# Side-chain changes in a nanobody designed against a nucleotidyltransferase domain-containing protein

The target, a nucleotidyltransferase domain-containing protein from the PVC group (possibly a single domain of it): MIMRQVQQYVDRLADQFHPERVILFGSMAEGRATADSDVDLMVVMAGAQNGADRALEIRRRIPRSFPLDLIVKTPGEVRRGVQDRDGFICSVLERGKVLYEKRR

The starting nanobody, numbered sequentially along its chain: QVQLQESGGGLVQPGGSLRLSCTASESISNFNTMGWYRQISGKERELVARIFLIFEIIDYSDSVKGRFTITRDNTKNTVYLQMNSLKRGDTAVYYCNAKRVVNGKLEDIWGQGTQVTVSS

Predicted structure:
Amino acid sequence: MIMRQVQQYVDRLADQFHPERVILFGSMAEGRATADSDVDLMVVMAGAQNGADRALEIRRRIPRSFPLDLIVKTPGEVRRGVQDRDGFICSVLERGKVLYEKRR
Amino acid sequence: QVQLQESGGGLVQPGGSLRLSCTASESISNFNTMGWYRQISGKERELVARIFLIFEIIDYSDSVKGRFTITRDNTKNTVYLQMNSLKRGDTAVYYCNAKRVVNGKLEDIWGQGTQVTVSS
């Protein structure tokens, strides 16, 4: 299990980007990961309306030792996803594991 | 195994109110989602209201929005559904549901259900 390396990555991410939350989802969060599985992270942070650009910036600035899929959403996008019953957003919230949560 | 105990169902007149309670056998702060579903006779179970506890985001079905309120009390391990302005169409068995991930497995836990009947 590479969860220690994932948590170290998330801690560095949080120190540099100050997200509201980082949520692990997908096969690793659900206990069905294989050796070829990516680490799937949703980073929730204010001011990230261009999430794809923000994800590229995070990937460029923070080195990793594992395959990573990284998705960046604003808190507003998460709330709208729930309101619209977006299957992906709702699944992440139902099945994901919080690896970082900003204190107050 | 986590158990959910519902209470508060019953018979009420149209326009009346009821408050449902769902008490978990352990801390509800450990769940990803808690909520209420209902099964109207002859129909499939449908969402009424749920709380996504990761962000404390509340999701109501359109049919109950503005009339029903979901709340929680972590100190009592209880989730409530306040049902106001009840209509005959709200008659159903109401089920409490809780979801969490334990050791990478999704636990999807249901109560036994409580009958709500709206009739004059």

Every structure and binding outcome here is a prediction from a modelled interface, not a measurement.

Variant 1. The variant with phenylalanine in place of Leu53, in the binder's CDR2, was predicted to bind better than the starting design. Neither side chain made steady contact with the target, although the neighbouring Ile54 gained packing against the target's Ile23. Any benefit was probably indirect, perhaps through the way the loop sat. Phe53 was carried forward.

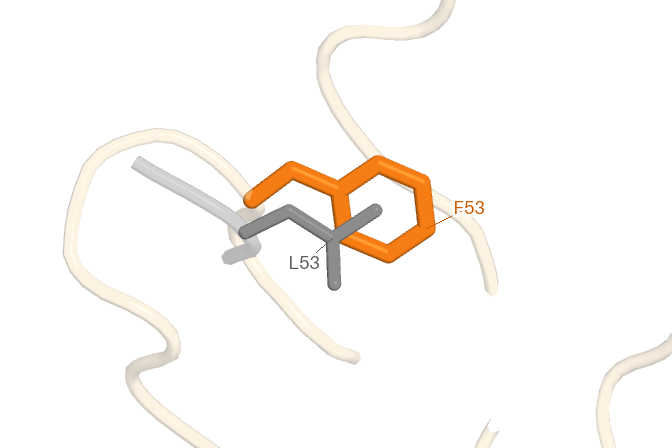
Phenylalanine (orange) in place of Leu53 (gray), with no target residue, blue in the close-ups, near enough to be drawn. Dashes in these pictures mark polar contacts in a single prediction; some don't hold up in repeat predictions, and the text doesn't count them.

Variant 2. If the binder took on histidine in place of Arg50 in CDR2, its engagement with the target was predicted to be impaired relative to the best design so far. Arginine had formed a salt bridge with the target's Glu94, despite lying near the like-charged Arg85. Histidine, shorter and mostly uncharged, only grazed Glu94. The salt bridge was apparently worth more than any relief from repulsion, and Arg50 stayed.

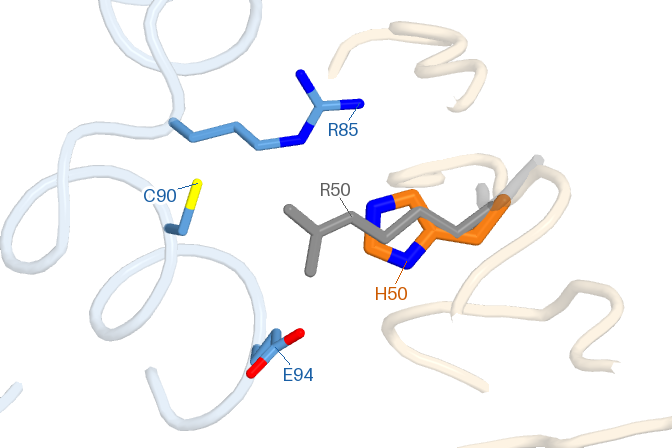
Histidine in place of Arg50, with the target's Arg85, Cys90 and Glu94.

Variant 3. Given glutamate in place of Thr33 in CDR1, along with glycine in place of Asn103 and alanine in place of Gly104 in CDR3, predicted binding stayed about level. Glu33 put a negative charge near the target's Glu94. Position 103 exchanged one glancing contact for another, and the backbone hydrogen bond from position 104 moved from the target's Glu30 to Gly31. These effects may have been small or may have cancelled. None of the changes was kept.

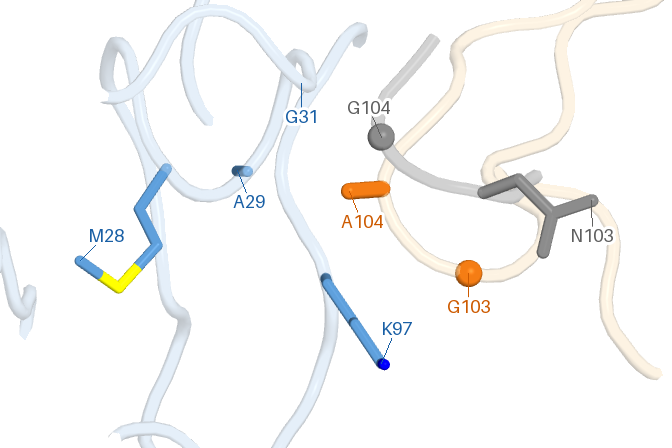
Glycine in place of Asn103 and alanine in place of Gly104, with the old binder laid onto the new pose beside the target's Met28, Ala29, Gly31 and Lys97.

Variant 4. Glutamate in place of Leu106 in CDR3 was judged inconsequential for predicted binding. Leucine had packed against the target's Arg95, and glutamate formed a salt bridge with it instead. Arginine offers both a hydrocarbon stem and a charged tip, so either partner can suit it, and here they seemed about equal. Leu106 remained.

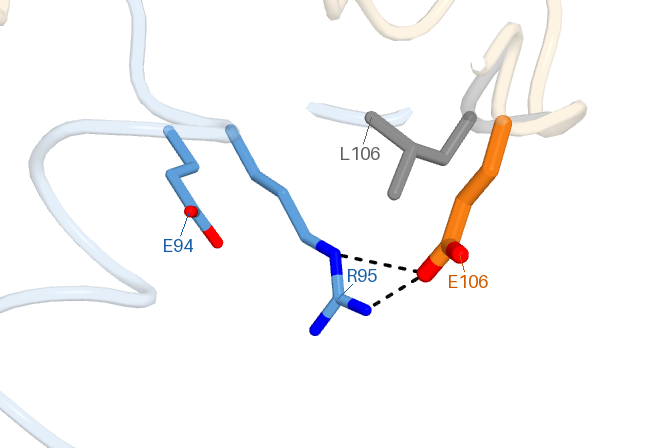
Glutamate in place of Leu106, with the target's Glu94 and Arg95.

Variant 5. With leucine in place of Phe55 in CDR2, the binder's engagement was expected to be enhanced. Leucine kept the packing against the target's Arg21, Val44 and Val78 but gave up Leu93, while the binder's Ile57 gained contact with Val78. A smaller, more flexible hydrophobic side chain may have let the loop settle better between the target's strands and helix. Leu55 joined Phe53 in the best design so far.

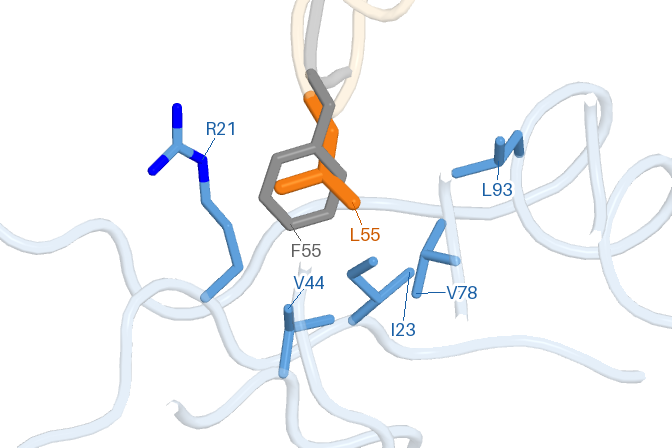
Leucine in place of Phe55, with the target's Arg21, Ile23, Val44, Val78 and Leu93.

Variant 6. Given phenylalanine in place of Arg50, valine in place of Ile54 and lysine in place of Leu106, predicted binding dropped sharply. No reliable pose emerged, so the new contacts could not be read. The changes removed the charge that paired with the target's Glu94, shortened a well-packed hydrophobic side chain and put a positive charge where leucine had met the target's Arg95. Any of these could have contributed, and all were discarded.

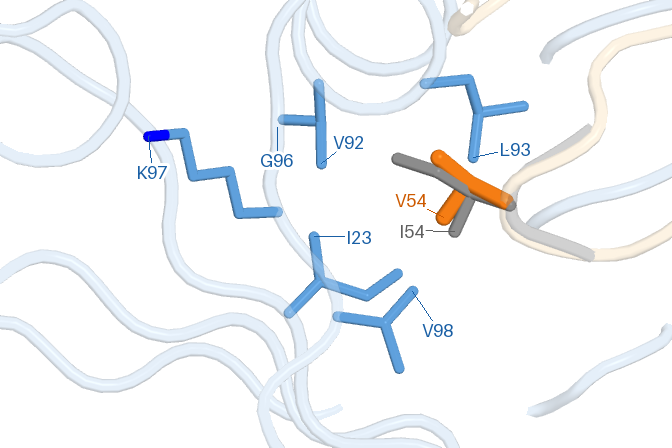
Valine in place of Ile54, with target residues including Ile23, Leu93, Gly96 and Val98.

Variant 7. The predicted verdict on arginine in place of Asn103 in CDR3 was neutral. Arginine might in principle have paired with the target's Glu30, but it only brushed that residue, as asparagine had. A nearby opposite charge does not guarantee a salt bridge. Asn103 was retained.

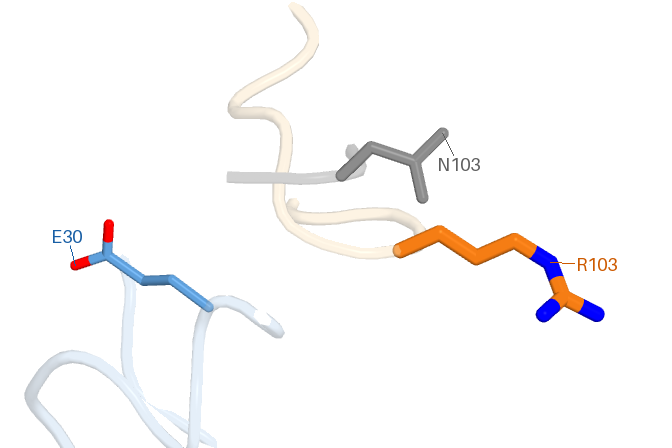
Arginine in place of Asn103, with the target's Glu30.

Variant 8. If the binder took on leucine in place of Ile28 in CDR1, its engagement was predicted to be preserved. Neither residue had a lasting contact with the target, so this exchange of similar hydrophobic side chains had little to act on. The best design so far stood unchanged.

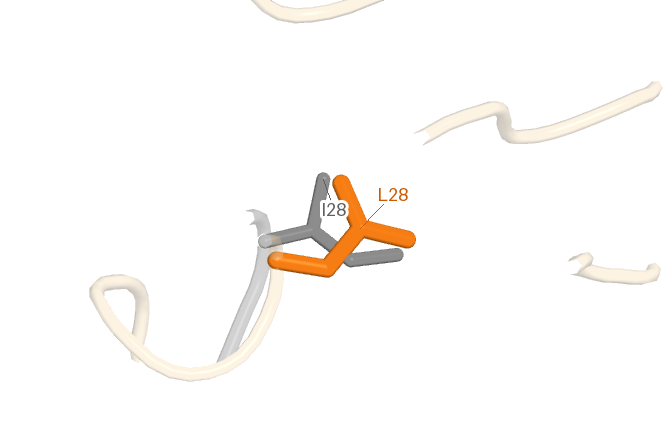
Leucine in place of Ile28, with no target residue near enough to be drawn.

Variant 9. Given alanine in place of Asn32 in CDR1, tyrosine in place of Phe52 in CDR2 and isoleucine in place of Leu55, predicted binding dropped. Asn32 had hydrogen-bonded to the target's backbone at Leu93, Glu94 and Gly96, whereas alanine could only pack against Glu94. Tyr52 lost contact with the target's Cys90, and Ile55 traded Val78 for Leu93. The missing hydrogen bonds were a plausible cause, but the changes could not be separated, and none was kept.

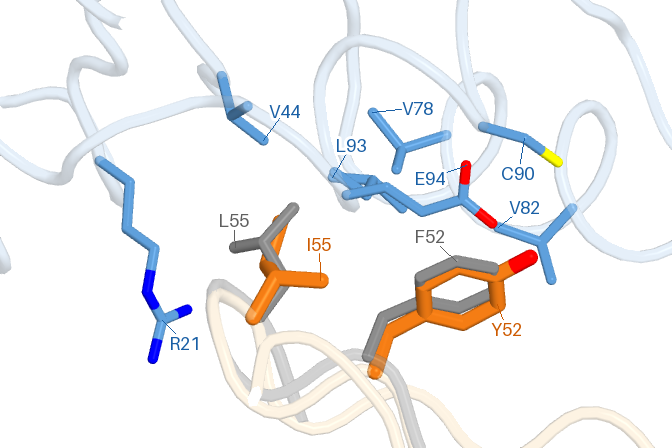
Isoleucine in place of Leu55 and tyrosine in place of Phe52, with target residues including Arg21, Val78, Val82, Cys90 and Leu93.

Variant 10. The variant with methionine in place of Ile54, proline in place of Val101 in CDR3 and isoleucine in place of Leu106 was predicted to bind less well. Met54 and Ile106 kept their predecessors' contacts, but Pro101 lost valine's packing against the target's Glu30 and Arg95. The binder's Asn32 also lost its hydrogen bond to the target's Leu93. Proline may have reshaped CDR3, though it was not tested alone. The set was dropped.

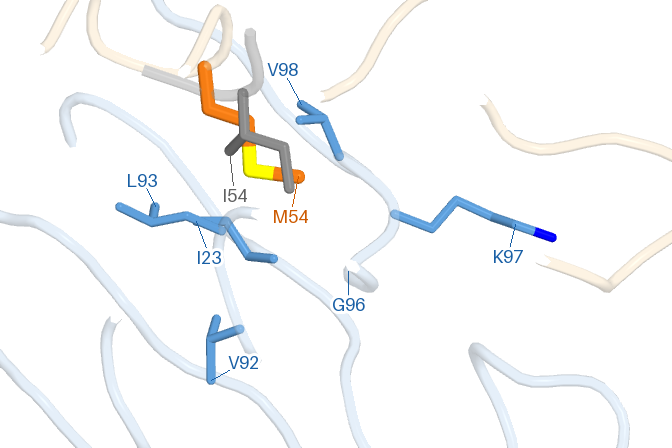
Methionine in place of Ile54, with target residues including Ile23, Leu93, Gly96 and Val98.

Variant 11. With phenylalanine in place of Gly104, the binder's engagement was expected to be largely preserved. The ring packed against the target's Met3, Ala29 and Lys97, and the backbone hydrogen bond shifted from Glu30 to Gly31. Meanwhile, the binder's Ile54 lost its contacts with the target's Arg21 and Gly96, and Val101 came away from Glu30. The new packing seemed to be offset by these losses, and Gly104 stayed.

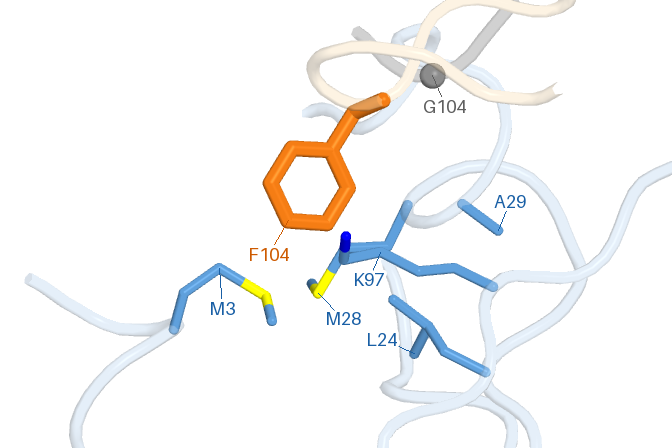
Phenylalanine in place of Gly104, with the old binder laid onto the new pose beside target residues including Met3, Ala29 and Lys97.

Variant 12. Given leucine in place of Ile28, proline in place of Ile58 in CDR2 and arginine in place of Val102 in CDR3, predicted binding rose. The contacts explained little. Leu28 and Arg102 had no steady partner, and Pro58 only skimmed the target's Val82. The binder's Asp59 gained packing against the target's Arg85, while Ile54 lost its backbone hydrogen bond to Arg21. Leu28 had been neutral alone, and proline may have stiffened CDR2, but no single change could be credited. All three were carried forward.

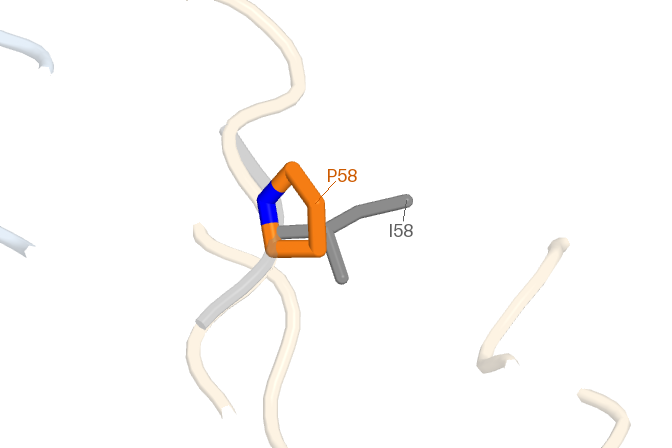
Proline in place of Ile58, with no target residue near enough to be drawn.

Variant 13. Glutamate in place of Asp108 in CDR3 was judged inconsequential for predicted binding. Neither acidic side chain held a contact with the target. The binder's Lys99 gained a salt bridge with the target's Glu94, but this brought no clear advantage, and Asp108 remained.

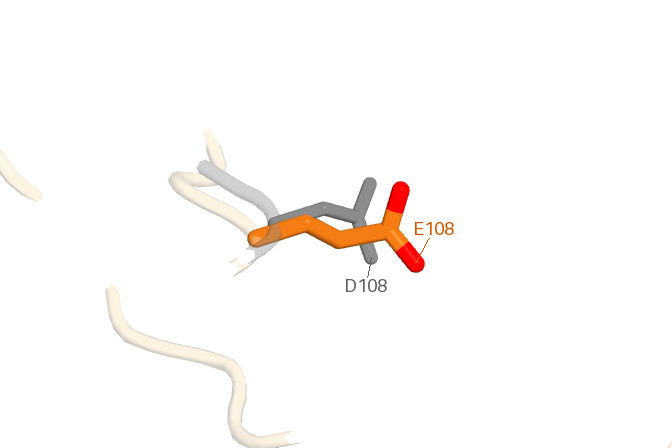
Glutamate in place of Asp108, with no target residue near enough to be drawn.

Variant 14. If the binder took on phenylalanine in place of Leu55, restoring the starting residue, its engagement was predicted to be impaired. The ring still packed against the target's Arg21 and Val44, but it lay against Glu20 and Pro75 instead of Val78. Together with variant 5, this suggested that leucine fitted the site better than a bulky aromatic ring. Leu55 was kept.

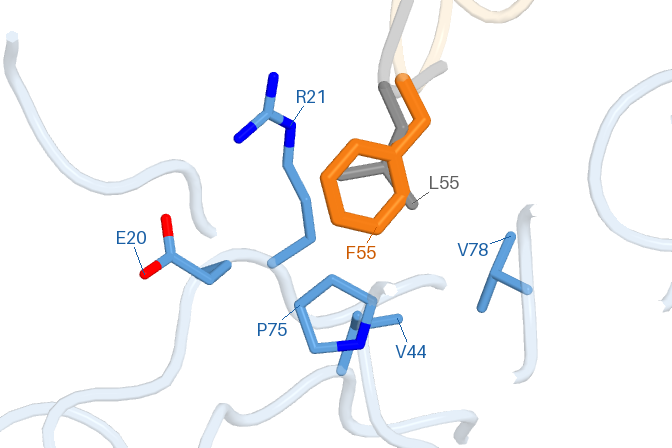
Phenylalanine in place of Leu55, with the target's Glu20, Arg21, Val44, Pro75 and Val78.

Variant 15. Given glycine in place of Asp59 in CDR2, predicted binding dropped. Aspartate had packed against the target's Val82 and Arg85 and formed a salt bridge with the latter, while glycine kept only a faint contact with Val82. The backbone hydrogen bond from the binder's Tyr60 moved from Arg85 to Gln83, and Asn32 lost its bond to Leu93. New packing of the binder's Leu47 against Arg85 apparently could not replace the charge pair, so Asp59 stayed.

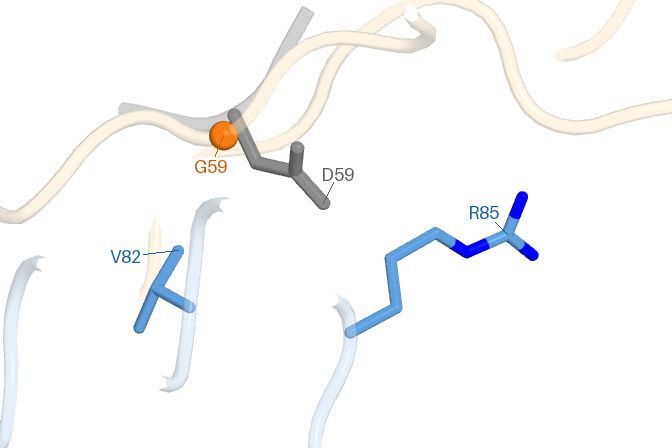
Glycine in place of Asp59, with the target's Val82 and Arg85.

Variant 16. The predicted verdict on valine in place of Ile54, this time alone, was detrimental. Valine still packed against the target's Ile23, Leu93 and Val98 and regained the backbone hydrogen bond to Arg21, but it no longer reached Gly96. The binder's Asn32 lost its bond to Leu93, and Ile57 came away from Arg79. Isoleucine's extra carbon probably helped to fill this hydrophobic site, and Ile54 was retained.

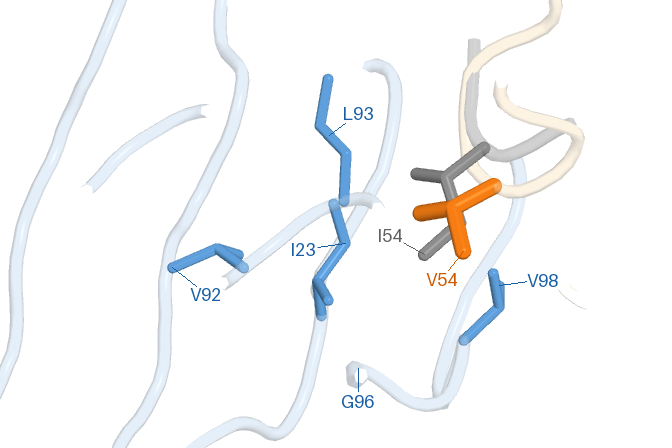
Valine in place of Ile54, with the target's Ile23, Val92, Leu93, Gly96 and Val98.

Variant 17. With asparagine in place of Phe52, serine in place of Val101 and alanine in place of Leu106, the binder's engagement was expected to be severely impaired. The complex could not be modelled with confidence. Phe52 had covered the target's Val82, Cys90, Leu93 and Glu94, and the two CDR3 residues had packed against Arg95. Removing so much hydrophobic surface at once probably undid the fit, though each change's share was unknown. All were rejected.

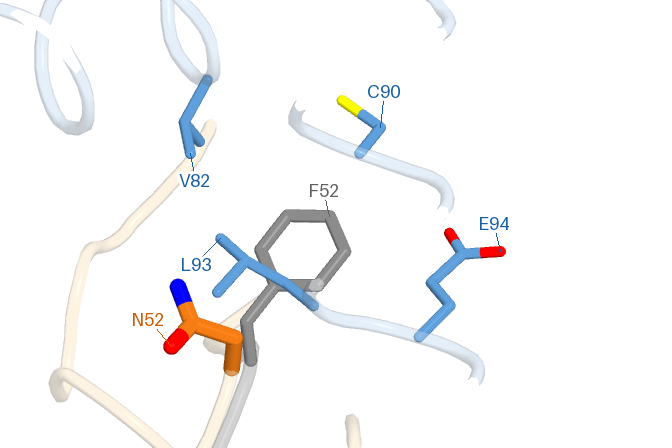
Asparagine in place of Phe52, with the target's Val82, Cys90, Leu93 and Glu94.

Variant 18. Given leucine in place of Asn32, predicted binding fell steeply. Leucine packed against the target's Glu94 and Arg95, but it had no amide to hydrogen-bond with the backbone of Leu93, Glu94 and Gly96. The binder's Ile54 also lost contact with Gly96. Backbone groups at the end of a helix often need polar partners, and covering them with hydrocarbon was probably costly. Asn32 stayed.

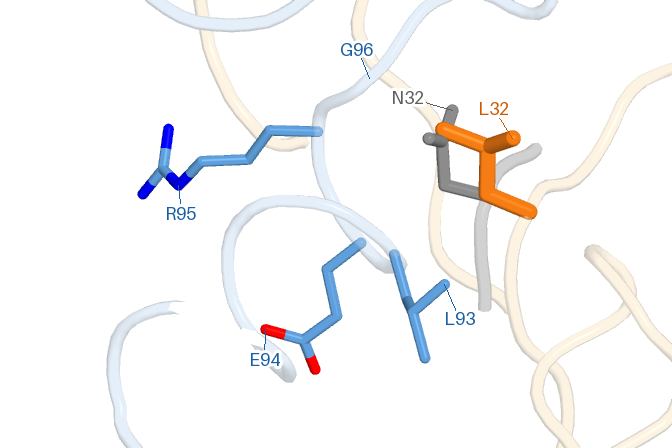
Leucine in place of Asn32, with the target's Leu93, Glu94, Arg95 and Gly96.

Variant 19. The variant with leucine in place of each of Phe31 in CDR1, Pro58 and Gly104 was predicted to bind less well. Contacts at positions 31 and 58 stayed negligible. Leu104 packed against the target's Met3 and Ala29 and moved its backbone hydrogen bond from Glu30 to Gly31, much as phenylalanine had without a predicted penalty. The contacts therefore gave no clear cause, although altered loop shapes were possible. None of the changes was kept.

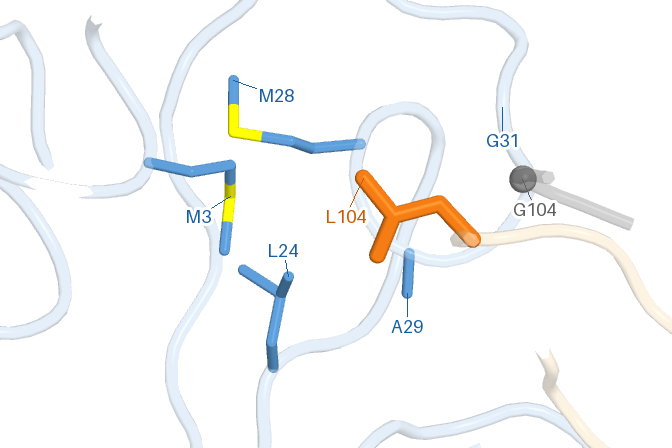
Leucine in place of Gly104, with the old binder laid onto the new pose beside target residues including Met3, Ala29 and Gly31.

The best design overall was variant 12, which differed from the start by Leu28, Phe53, Leu55, Pro58 and Arg102. It was predicted to bind far better than the starting nanobody, with a confidently modelled interface.

Its sequence: QVQLQESGGGLVQPGGSLRLSCTASESLSNFNTMGWYRQISGKERELVARIFFILEIPDYSDSVKGRFTITRDNTKNTVYLQMNSLKRGDTAVYYCNAKRVRNGKLEDIWGQGTQVTVSS

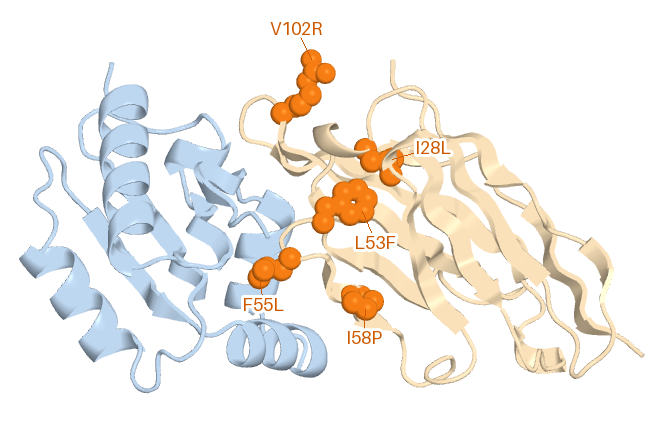
The whole final complex, with the target in pale blue, the binder in pale orange and the side chains that differ from the start as orange spheres.

The predictions favored a binder that combined polar anchors with closely fitted hydrophobic packing. The anchors were Asn32, whose amide bonded to the target's backbone from Leu93 to Gly96, and the charged Arg50 and Asp59, which paired with the target's Glu94 and Arg85 respectively. Changing any of them alone lowered predicted binding, most of all with leucine at position 32.

The packing came mainly from the binder's CDR2. Phe52 and Ile57 lay on the target's helices around Val78, Val82 and Leu93, while Ile54 and Leu55 reached its strands at Ile23, Val98, Arg21 and Val44. Size mattered, with isoleucine preferred to valine at position 54 and leucine to phenylalanine at 55. Phe53 was also favored despite lacking steady contact. In CDR3, Val101 and Leu106 packed against the target's Arg95, with glutamate an equal alternative at 106, while positions 103, 104 and 108 tolerated single changes without gain. The predictions argued against removing the polar anchors, stripping out several hydrophobic side chains together, or assuming that an added contact would improve binding.